User: What surface does this antibody Fv cover on its target, a winged helix-turn-helix domain-containing protein from an unclassified Nocardioides?

Target: MLEVQDIRIDPATRRAWKGGDEVVLSRKEFDLVHALISRAGDIVTRDELMRDVWHTTFWTSSKTIDVHLGWVRRKLGDDSRRPHLITTIRGQGLRFEKEAPATKV

Starting design: VH: EVQLVESGGGLVQPGGSLRLSCAASGFTSSLYSMHWVRQAPGKGLEWVASIWTRDGSTYYADSVKGRFTISADTSKNTAYLQMNSLRAEDTAVYYCARREPITEYNLEKKEYWGQGTLVTVSS VL: DIQMTQSPSSLSASVGDRVTITCRASQSIFSSLAWYQQKPGKAPKLLIYSASTLASGVPSRFSGSRSGTDFTLTISSLQPEDFATYYCQQSFSFHYTFGQGTKVEIK

In silico complex, binder last:
């Protein structure tokens, strides 16, 4: 069981929770969250995500990451404009936040 | 139209047993959890037990652990609470609740409650 | 278990009043808090989950907020149908716990 903030995932059963509320993630959504939460607080690059989640080192677009991230944010209740769970670090990658960012802009 | 109906409540002596049922109808999702929550007369709400139907995982409040067993028969859309070694402090209205997970087909938290069944433990 | 301390235990208010109920968790639960309304002889009804998200069909006069381990339910303009008992519930742990309740009565 991996736990950061109120998000829990179990790699053995592929189950995910927001607090005690179960969330059904697709295969790639789960793998995306797993890759990010395993390295919480660190930037995970798009190259790393394509390699680790989509199992490819050759790609011309990483847009599939953004599609799956959009679903993950909706299902986990994260706001894409002011996220508290998964931050996009422009030009670098994604970061699962260990703590919610300060609420002030 | 969805509905949860509890049954099996009644009067029982201390040390006795009862089995409560929570029959669900009108639901289409096969993924859900069932929860029992009780309320003693004039008191607040107390969570009792939960089961997730996907893997059969169960959790119990410390006040009932070892005495109560939650189960589910998904083929009958029914959850059960087997209550053994009953005590006077178990006297309460027992509610069942159903929670459905967040999915791509429903991004809102779905939660449903029955109307409760009274259990009275008295000599 | 995570203790939920709810205040006040009761309050009296008039239709149109702004009502605030608070709940404090004994440890961090992040946003994993729900608010329930219960009327006499009825099952509880979910009002708010994830601290601030309104459940389907709940009027917009209900709102929830969080500051650390302190949570607030606000009714911006009390209506006759809002006279009830309100409970907070932490949903962070699989050992759920409720606050002791706040009875909102007509003045």
């Amino acid at each position: 069981m991996l736990e950061v903030q109120d998000i829990r995932i179990d790699p053995a059963t592929r189950r995910a929770w927001k607090g005690g509320d179960e969330v059904v993630l697709s295969r790639k959504e789960f793998d995306l969250v797993h890759a990010l939460i395993s390295r919480a607080g660190d930037i995970v690059t798009r190259d790393e995500l394509m390699r680790d989640v989509w199992h490819t080192t050759f790609w011309t677009s990483s847009k599939t990451i953004d599609v799956h991230l959009g679903w993950v944010r909706r299902k986990l209740g994260d706001d894409s404009r002011r996220p508290h769970l998964i931050t996009t670090i422009r030009g670098q990658g994604l970061r699962f936040e260990k703590e919610a960012p300060a609420t002030k802009v | 139209e969805v509905q949860l109906v509890e049954s099996g409540g009644g009067l029982v002596q201390p040390g006795g047993s009862l089995r409560l049922s929570c029959a669900a109808s009108g639901f289409t999702s096969s993924l859900y959890s069932m929860h029992w929550v009780r309320q003693a007369p004039g008191k607040g709400l107390e969570w009792v037990a939960s089961i997730w139907t996907r893997d059969g995982s169960t959790y119990y409040a410390d006040s009932v652990k070892g005495r109560f067993t939650i189960s589910a028969d998904t083929s009958k859309n029914t959850a059960y609470l087997q209550m053994n070694s009953l005590r006077a402090e178990d006297t309460a209205v027992y509610y069942c609740a159903r929670r459905e997970p967040i999915t791509e087909y429903n991004l809102e938290k779905k939660e449903y409650w029955g109307q409760g069944t009274l259990v009275t433990v008295s000599s | 278990d995570i203790q939920m301390t709810q205040s006040p235990s009761s309050l009296s208010a008039s239709v149109g009043d702004r009502v605030t109920i608070t709940c404090r968790a004994s440890q961090s639960i992040f946003s994993s808090l729900a608010w329930y309304q219960q009327k006499p002889g009825k099952a509880p009804k979910l009002l708010i989950y994830s601290a601030s998200t309104l459940a389907s069909g709940v009027p917009s006069r209900f709102s929830g907020s969080r500051s650390g381990t302190d949570f607030t339910l606000t009714i911006s303009s009390l209506q006759p149908e809002d006279f009830a008992t309100y409970y907070c519930q932490q949903s962070f742990s699989f050992h759920y716990t409720f606050g002791q309740g706040t009875k909102v009565e007509i003045k």

Expert: It covers a charged patch of strands and loops, including target G20 to V24, plus a helix bearing W71, R74 and K75. All structures and effects here are computed, not measured. Binder residues carry H: for heavy or L: for light, target residues have no prefix, and numbering is sequential along each chain.

User: With H:R54H, is binding tightened or loosened?

Expert: Neither, by prediction. In CDR-H2, arginine forms a salt bridge with E22 but lies against the like-charged R15. Histidine keeps the R15 packing and adds a hydrogen bond there, while the bridge and H:I102's packing on V23 disappear. Gains and losses may cancel, and the starting design stays.

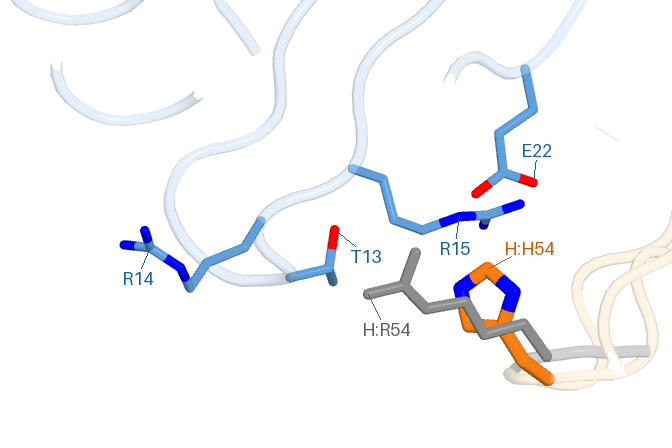
H:R54H near target R15 and E22, with the old side chain gray, the new one orange and target residues blue. Throughout, dashed lines are the polar contacts of just the one model drawn; the text follows the consensus of the predictions, so the two can differ.

User: What is the expected outcome of H:P101A?

Expert: Binding likely improves. This CDR-H3 proline rests against E22 and V24, whereas alanine retains only E22. L:Y96 also loses its hydrogen bond to the G20 backbone. These losses don't explain the gain, though removing proline's ring may let neighbouring H:I102 pair more comfortably with the target backbone. The substitution is carried forward.

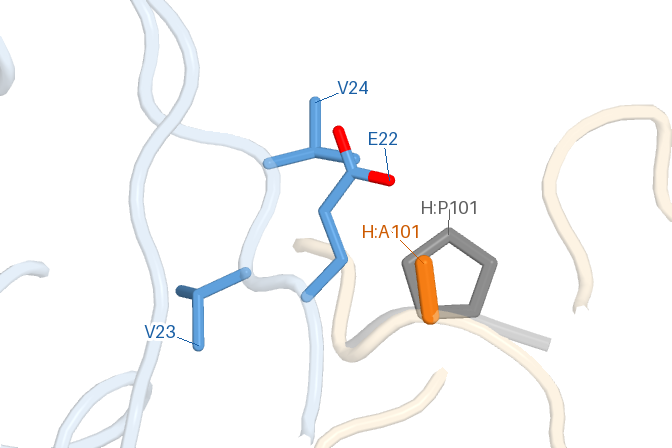
H:P101A beside target E22, V23 and V24.

User: What happens to binding in the H:R54K/L:S31T/L:F92Y/L:Y96W mutant?

Expert: It is predicted to go down. H:K54 loses the E22 salt bridge and only grazes R15, L:W96 gives up a faint contact with G20, and H:K109 stops packing against D21. In return, L:T31 hydrogen-bonds to K18, L:Y92 bonds to E3 while keeping its D6 and R8 contacts, and H:R99 bridges to D21. The new polar contacts apparently fail to compensate, but no single substitution can be blamed. None is kept.

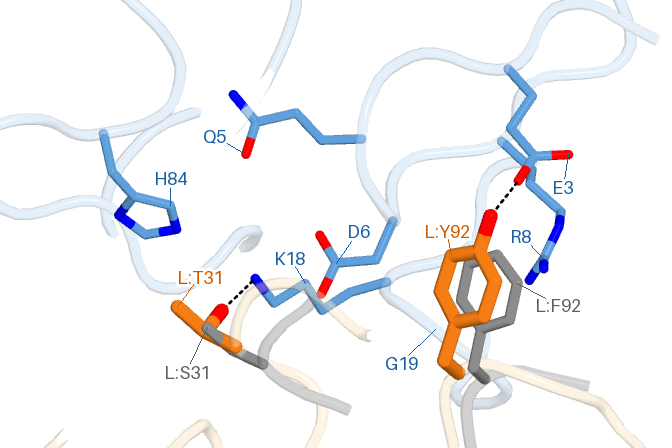
L:F92Y and L:S31T with target E3, D6, R8 and K18.

User: Is the L:S91D mutant a stronger or weaker binder than the best design so far?

Expert: Stronger, as modelled. Both residues join CDR-L3 to G20 through a backbone-to-backbone hydrogen bond. Aspartate also brings a negative charge near D21, which would ordinarily repel, so the contacts leave the gain unexplained. L:S91D joins H:P101A.

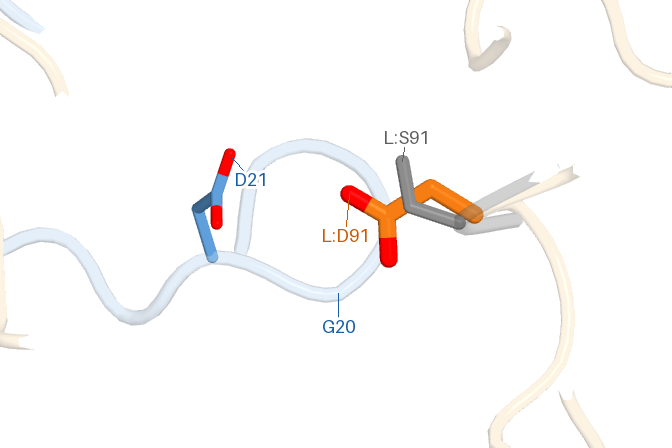
L:S91D next to target G20 and D21.

User: Should I expect L:Y96F to boost binding?

Expert: No, expect no change. With or without the hydroxyl, this CDR-L3 ring just brushes G20. Its hydrogen bond is already gone, which may make the hydroxyl dispensable. A salt bridge appears between H:R99 and D21 without evident benefit, and tyrosine stays.

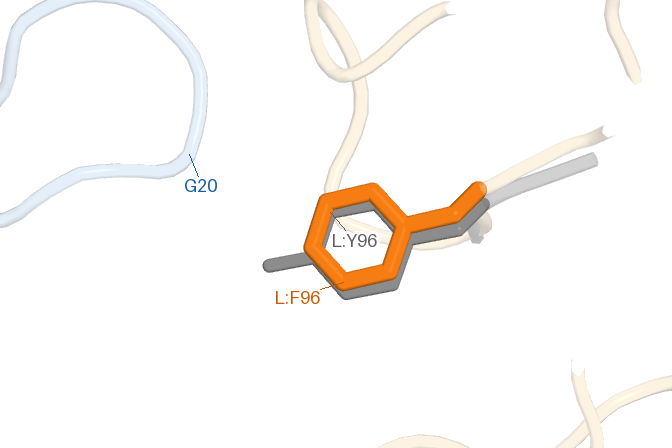
L:Y96F beside target G20.

User: Does H:W52Y tighten or loosen binding?

Expert: Seemingly neither, in the prediction. The CDR-H2 tryptophan lightly touches R15, W17, G20 and E22, while tyrosine makes a hydrogen bond to the G20 backbone. A directed bond may be worth about as much as the larger ring's diffuse contact. The substitution is not adopted here.

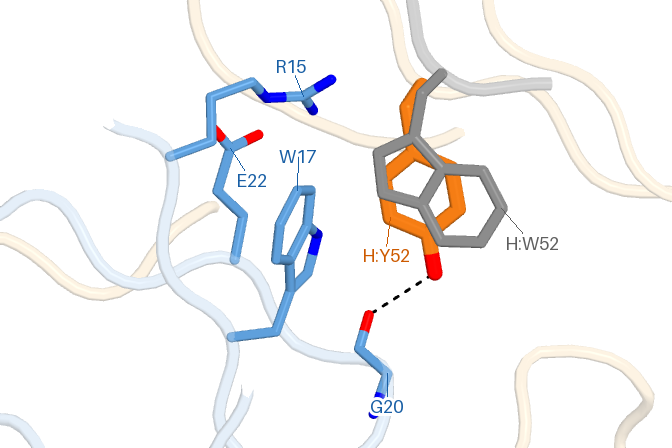
H:W52Y among target R15, W17, G20 and E22.

User: How is H:L31I/H:W52Y/L:I29V/L:Y96F expected to compare with the best design so far?

Expert: Binding is likely improved. H:Y52 now packs against W17 and G20 as well as bonding to the G20 backbone, and L:F96 settles onto G20 too. Glycine has no side chain, so rings can approach it closely. H:I31 in CDR-H1 skims E22 as well as V24, while position 29 in CDR-L1 makes no lasting contact either way.

Elsewhere, L:F94 gains packing on R8 and H:R99 bridges to D21, while H:E104 loses its salt bridge to K75 and H:K109 its packing on D21. H:W52Y and L:Y96F are each neutral alone, so they may cooperate, or the other substitutions may contribute. All four are carried forward.

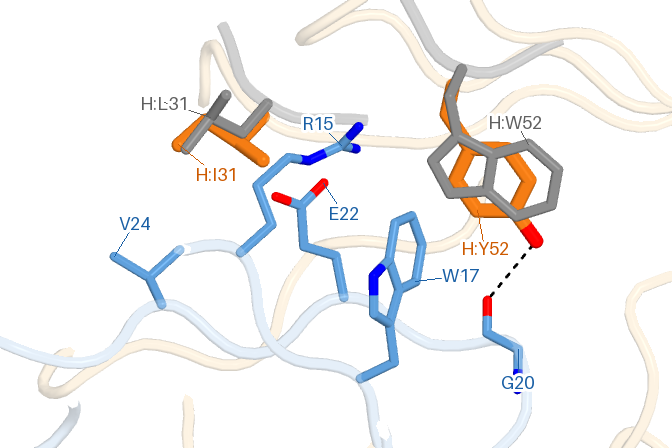
H:W52Y and H:L31I with target W17, G20, E22 and V24.

User: What happens to binding with L:S31N?

Expert: It is expected to stay put. Serine in CDR-L1 scarcely reaches D6, whereas the longer asparagine hydrogen-bonds to the target's H84. Such a bond may do little more than replace one with water. Serine is retained.

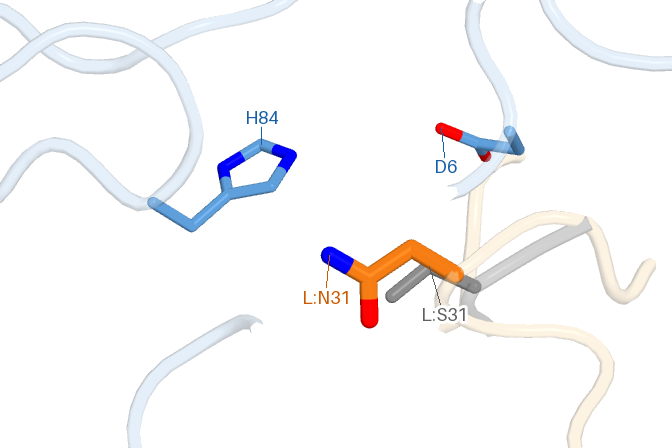
L:S31N near target D6 and H84.

User: Is the L:F30L mutant stronger or weaker?

Expert: Neither, it is predicted to be about on par. Leucine lies against Q5 and D6 as phenylalanine does, suggesting that this CDR-L1 contact needs no aromatic ring. The design is unchanged.

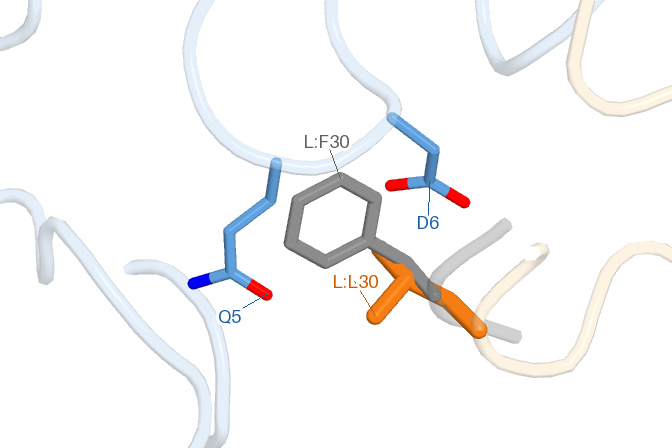
L:F30L against target Q5 and D6.

User: Should I expect a boost from L:F30Y?

Expert: No, expect much the same binding. Tyrosine also covers Q5 and D6, and its hydroxyl finds no new partner on the target. Bulk for packing seems sufficient here, and phenylalanine stays.

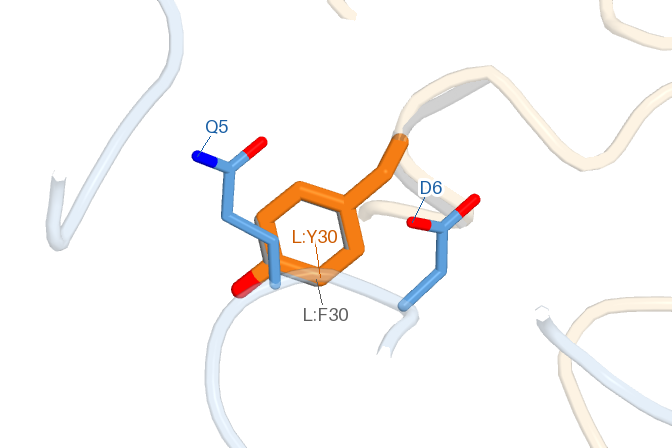
L:F30Y against target Q5 and D6.

User: With H:S57T, is binding tightened or loosened?

Expert: Neither, by the look of the model. This CDR-H2 position has no persistent target contact as serine or threonine, so the added methyl group presumably has nothing to press against. Serine remains.

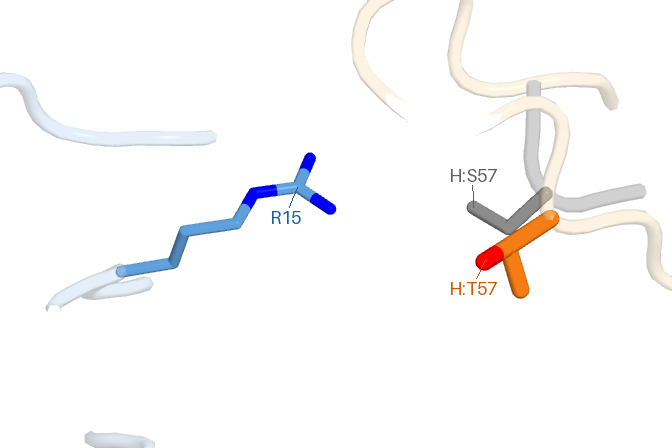
H:S57T shown with target R15.

User: What is the expected outcome of H:D55E?

Expert: Binding is likely comparable to the best design so far. Either acid in CDR-H2 packs against R15 and forms a salt bridge with it. The longer glutamate also comes near the negative E22, so its reach appears to offer no advantage. Aspartate is kept.

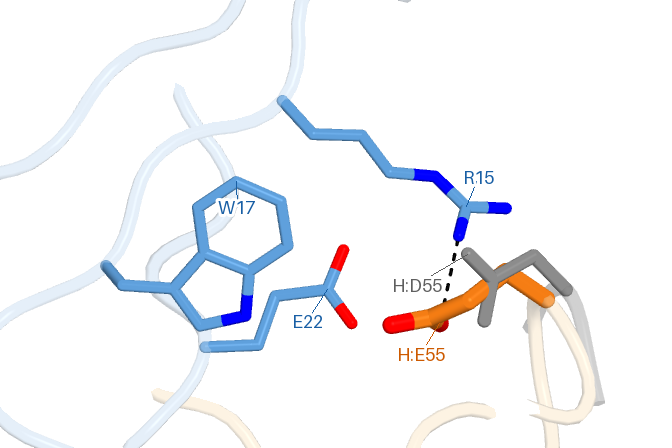
H:D55E with target R15, W17 and E22.

User: What happens to binding in the H:L107I mutant?

Expert: The prediction is that it holds steady. Leucine in CDR-H3 leans on R74 and K75 of the helix, whose long side chains offer nonpolar surface. Isoleucine keeps only R74, which is apparently enough. Leucine stays.

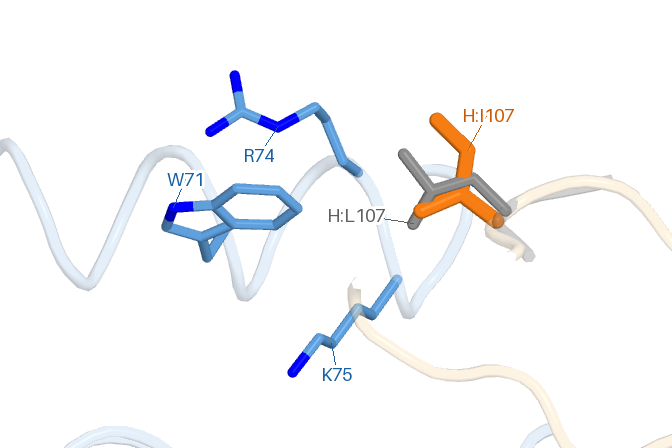
H:L107I beside target W71, R74 and K75.

User: Is H:Y52W/H:R54W/H:L107R/L:D91G stronger or weaker than the best design so far?

Expert: Far weaker, by prediction. H:W52 trades tyrosine's packing and hydrogen bond for glancing contacts. H:W54 still lies against R15 but cannot form the E22 salt bridge. H:R107 loses K75 and puts a positive charge against R74. L:G91 keeps the backbone bond to G20 and removes the charge near D21, though glycine may loosen the loop.

The bridge from H:R99 to D21 and the packing of H:E104 on W71 also vanish. Several of these changes plausibly hurt, but their shares cannot be separated. The mutant is discarded.

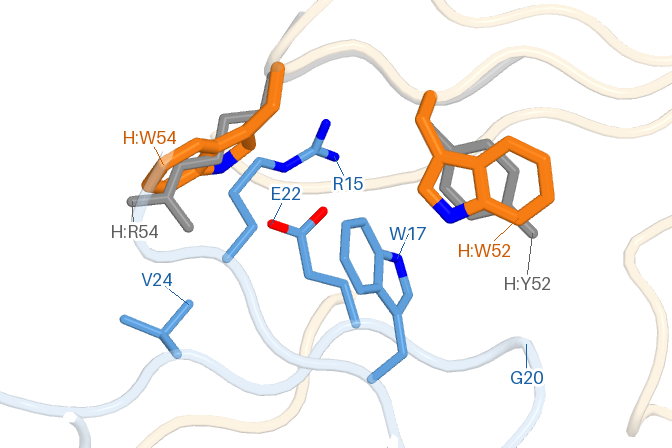
H:R54W and H:Y52W with target R15, W17, G20 and E22.

User: Should I expect H:S57Y to boost binding?

Expert: No, expect no change. Like serine and threonine, even a large tyrosine finds no stable contact, suggesting that this position lies outside the working interface. It is not kept.

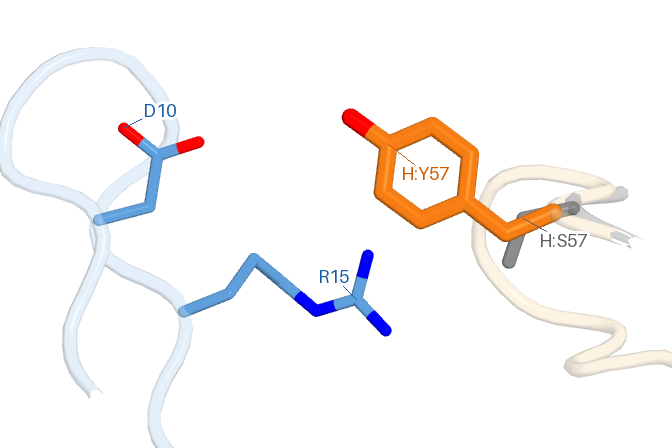
H:S57Y shown with target D10 and R15.

User: Which design is best overall?

Expert: The one carrying H:L31I/H:W52Y/H:P101A/L:I29V/L:S91D/L:Y96F. It is predicted to bind far better than the start, with a confidently modelled interface.

Final design: VH: EVQLVESGGGLVQPGGSLRLSCAASGFTSSIYSMHWVRQAPGKGLEWVASIYTRDGSTYYADSVKGRFTISADTSKNTAYLQMNSLRAEDTAVYYCARREAITEYNLEKKEYWGQGTLVTVSS VL: DIQMTQSPSSLSASVGDRVTITCRASQSVFSSLAWYQQKPGKAPKLLIYSASTLASGVPSRFSGSRSGTDFTLTISSLQPEDFATYYCQQDFSFHFTFGQGTKVEIK

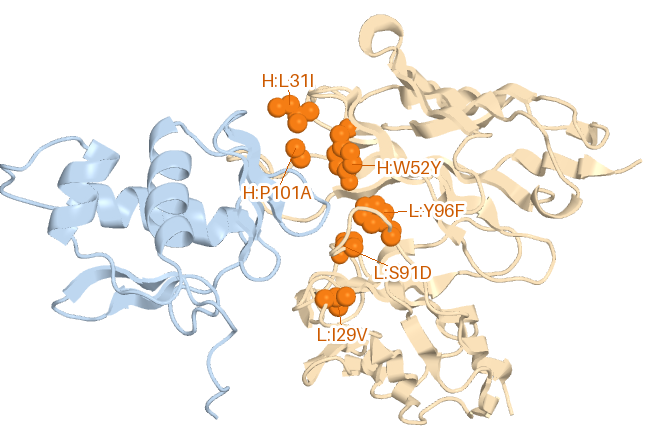
The final complex, with the target pale blue, the binder pale orange and side chains that differ from the start as orange spheres.

User: What does this target want from a binder?

Expert: The predictions favor backbone pairing surrounded by close packing. H:I102 bonds to the backbone of E22 and V24, and L:D91 to that of G20. Alanine is preferred over proline at H:101 and aspartate over serine at L:91, for reasons the contacts don't reveal. The rings of H:Y52, L:F94 and L:F96 gather around W17 and G20, while L:F92 holds D6 and R8.

The favored design also matches charges, with an acid at H:55 for R15, arginine at H:54 for E22, and H:R99 and H:K109 for D21. L:30 accepts phenylalanine, leucine or tyrosine, and H:107 either leucine or isoleucine.

An extra hydrogen bond alone, or more bulk at H:57, brings no predicted gain. The combinations to avoid weaken ring contact with G20 while giving up the E22 bridge, although that bridge is dispensable with histidine at H:54. A positive charge facing R74 is also suspect, but that evidence comes only from a combined mutant.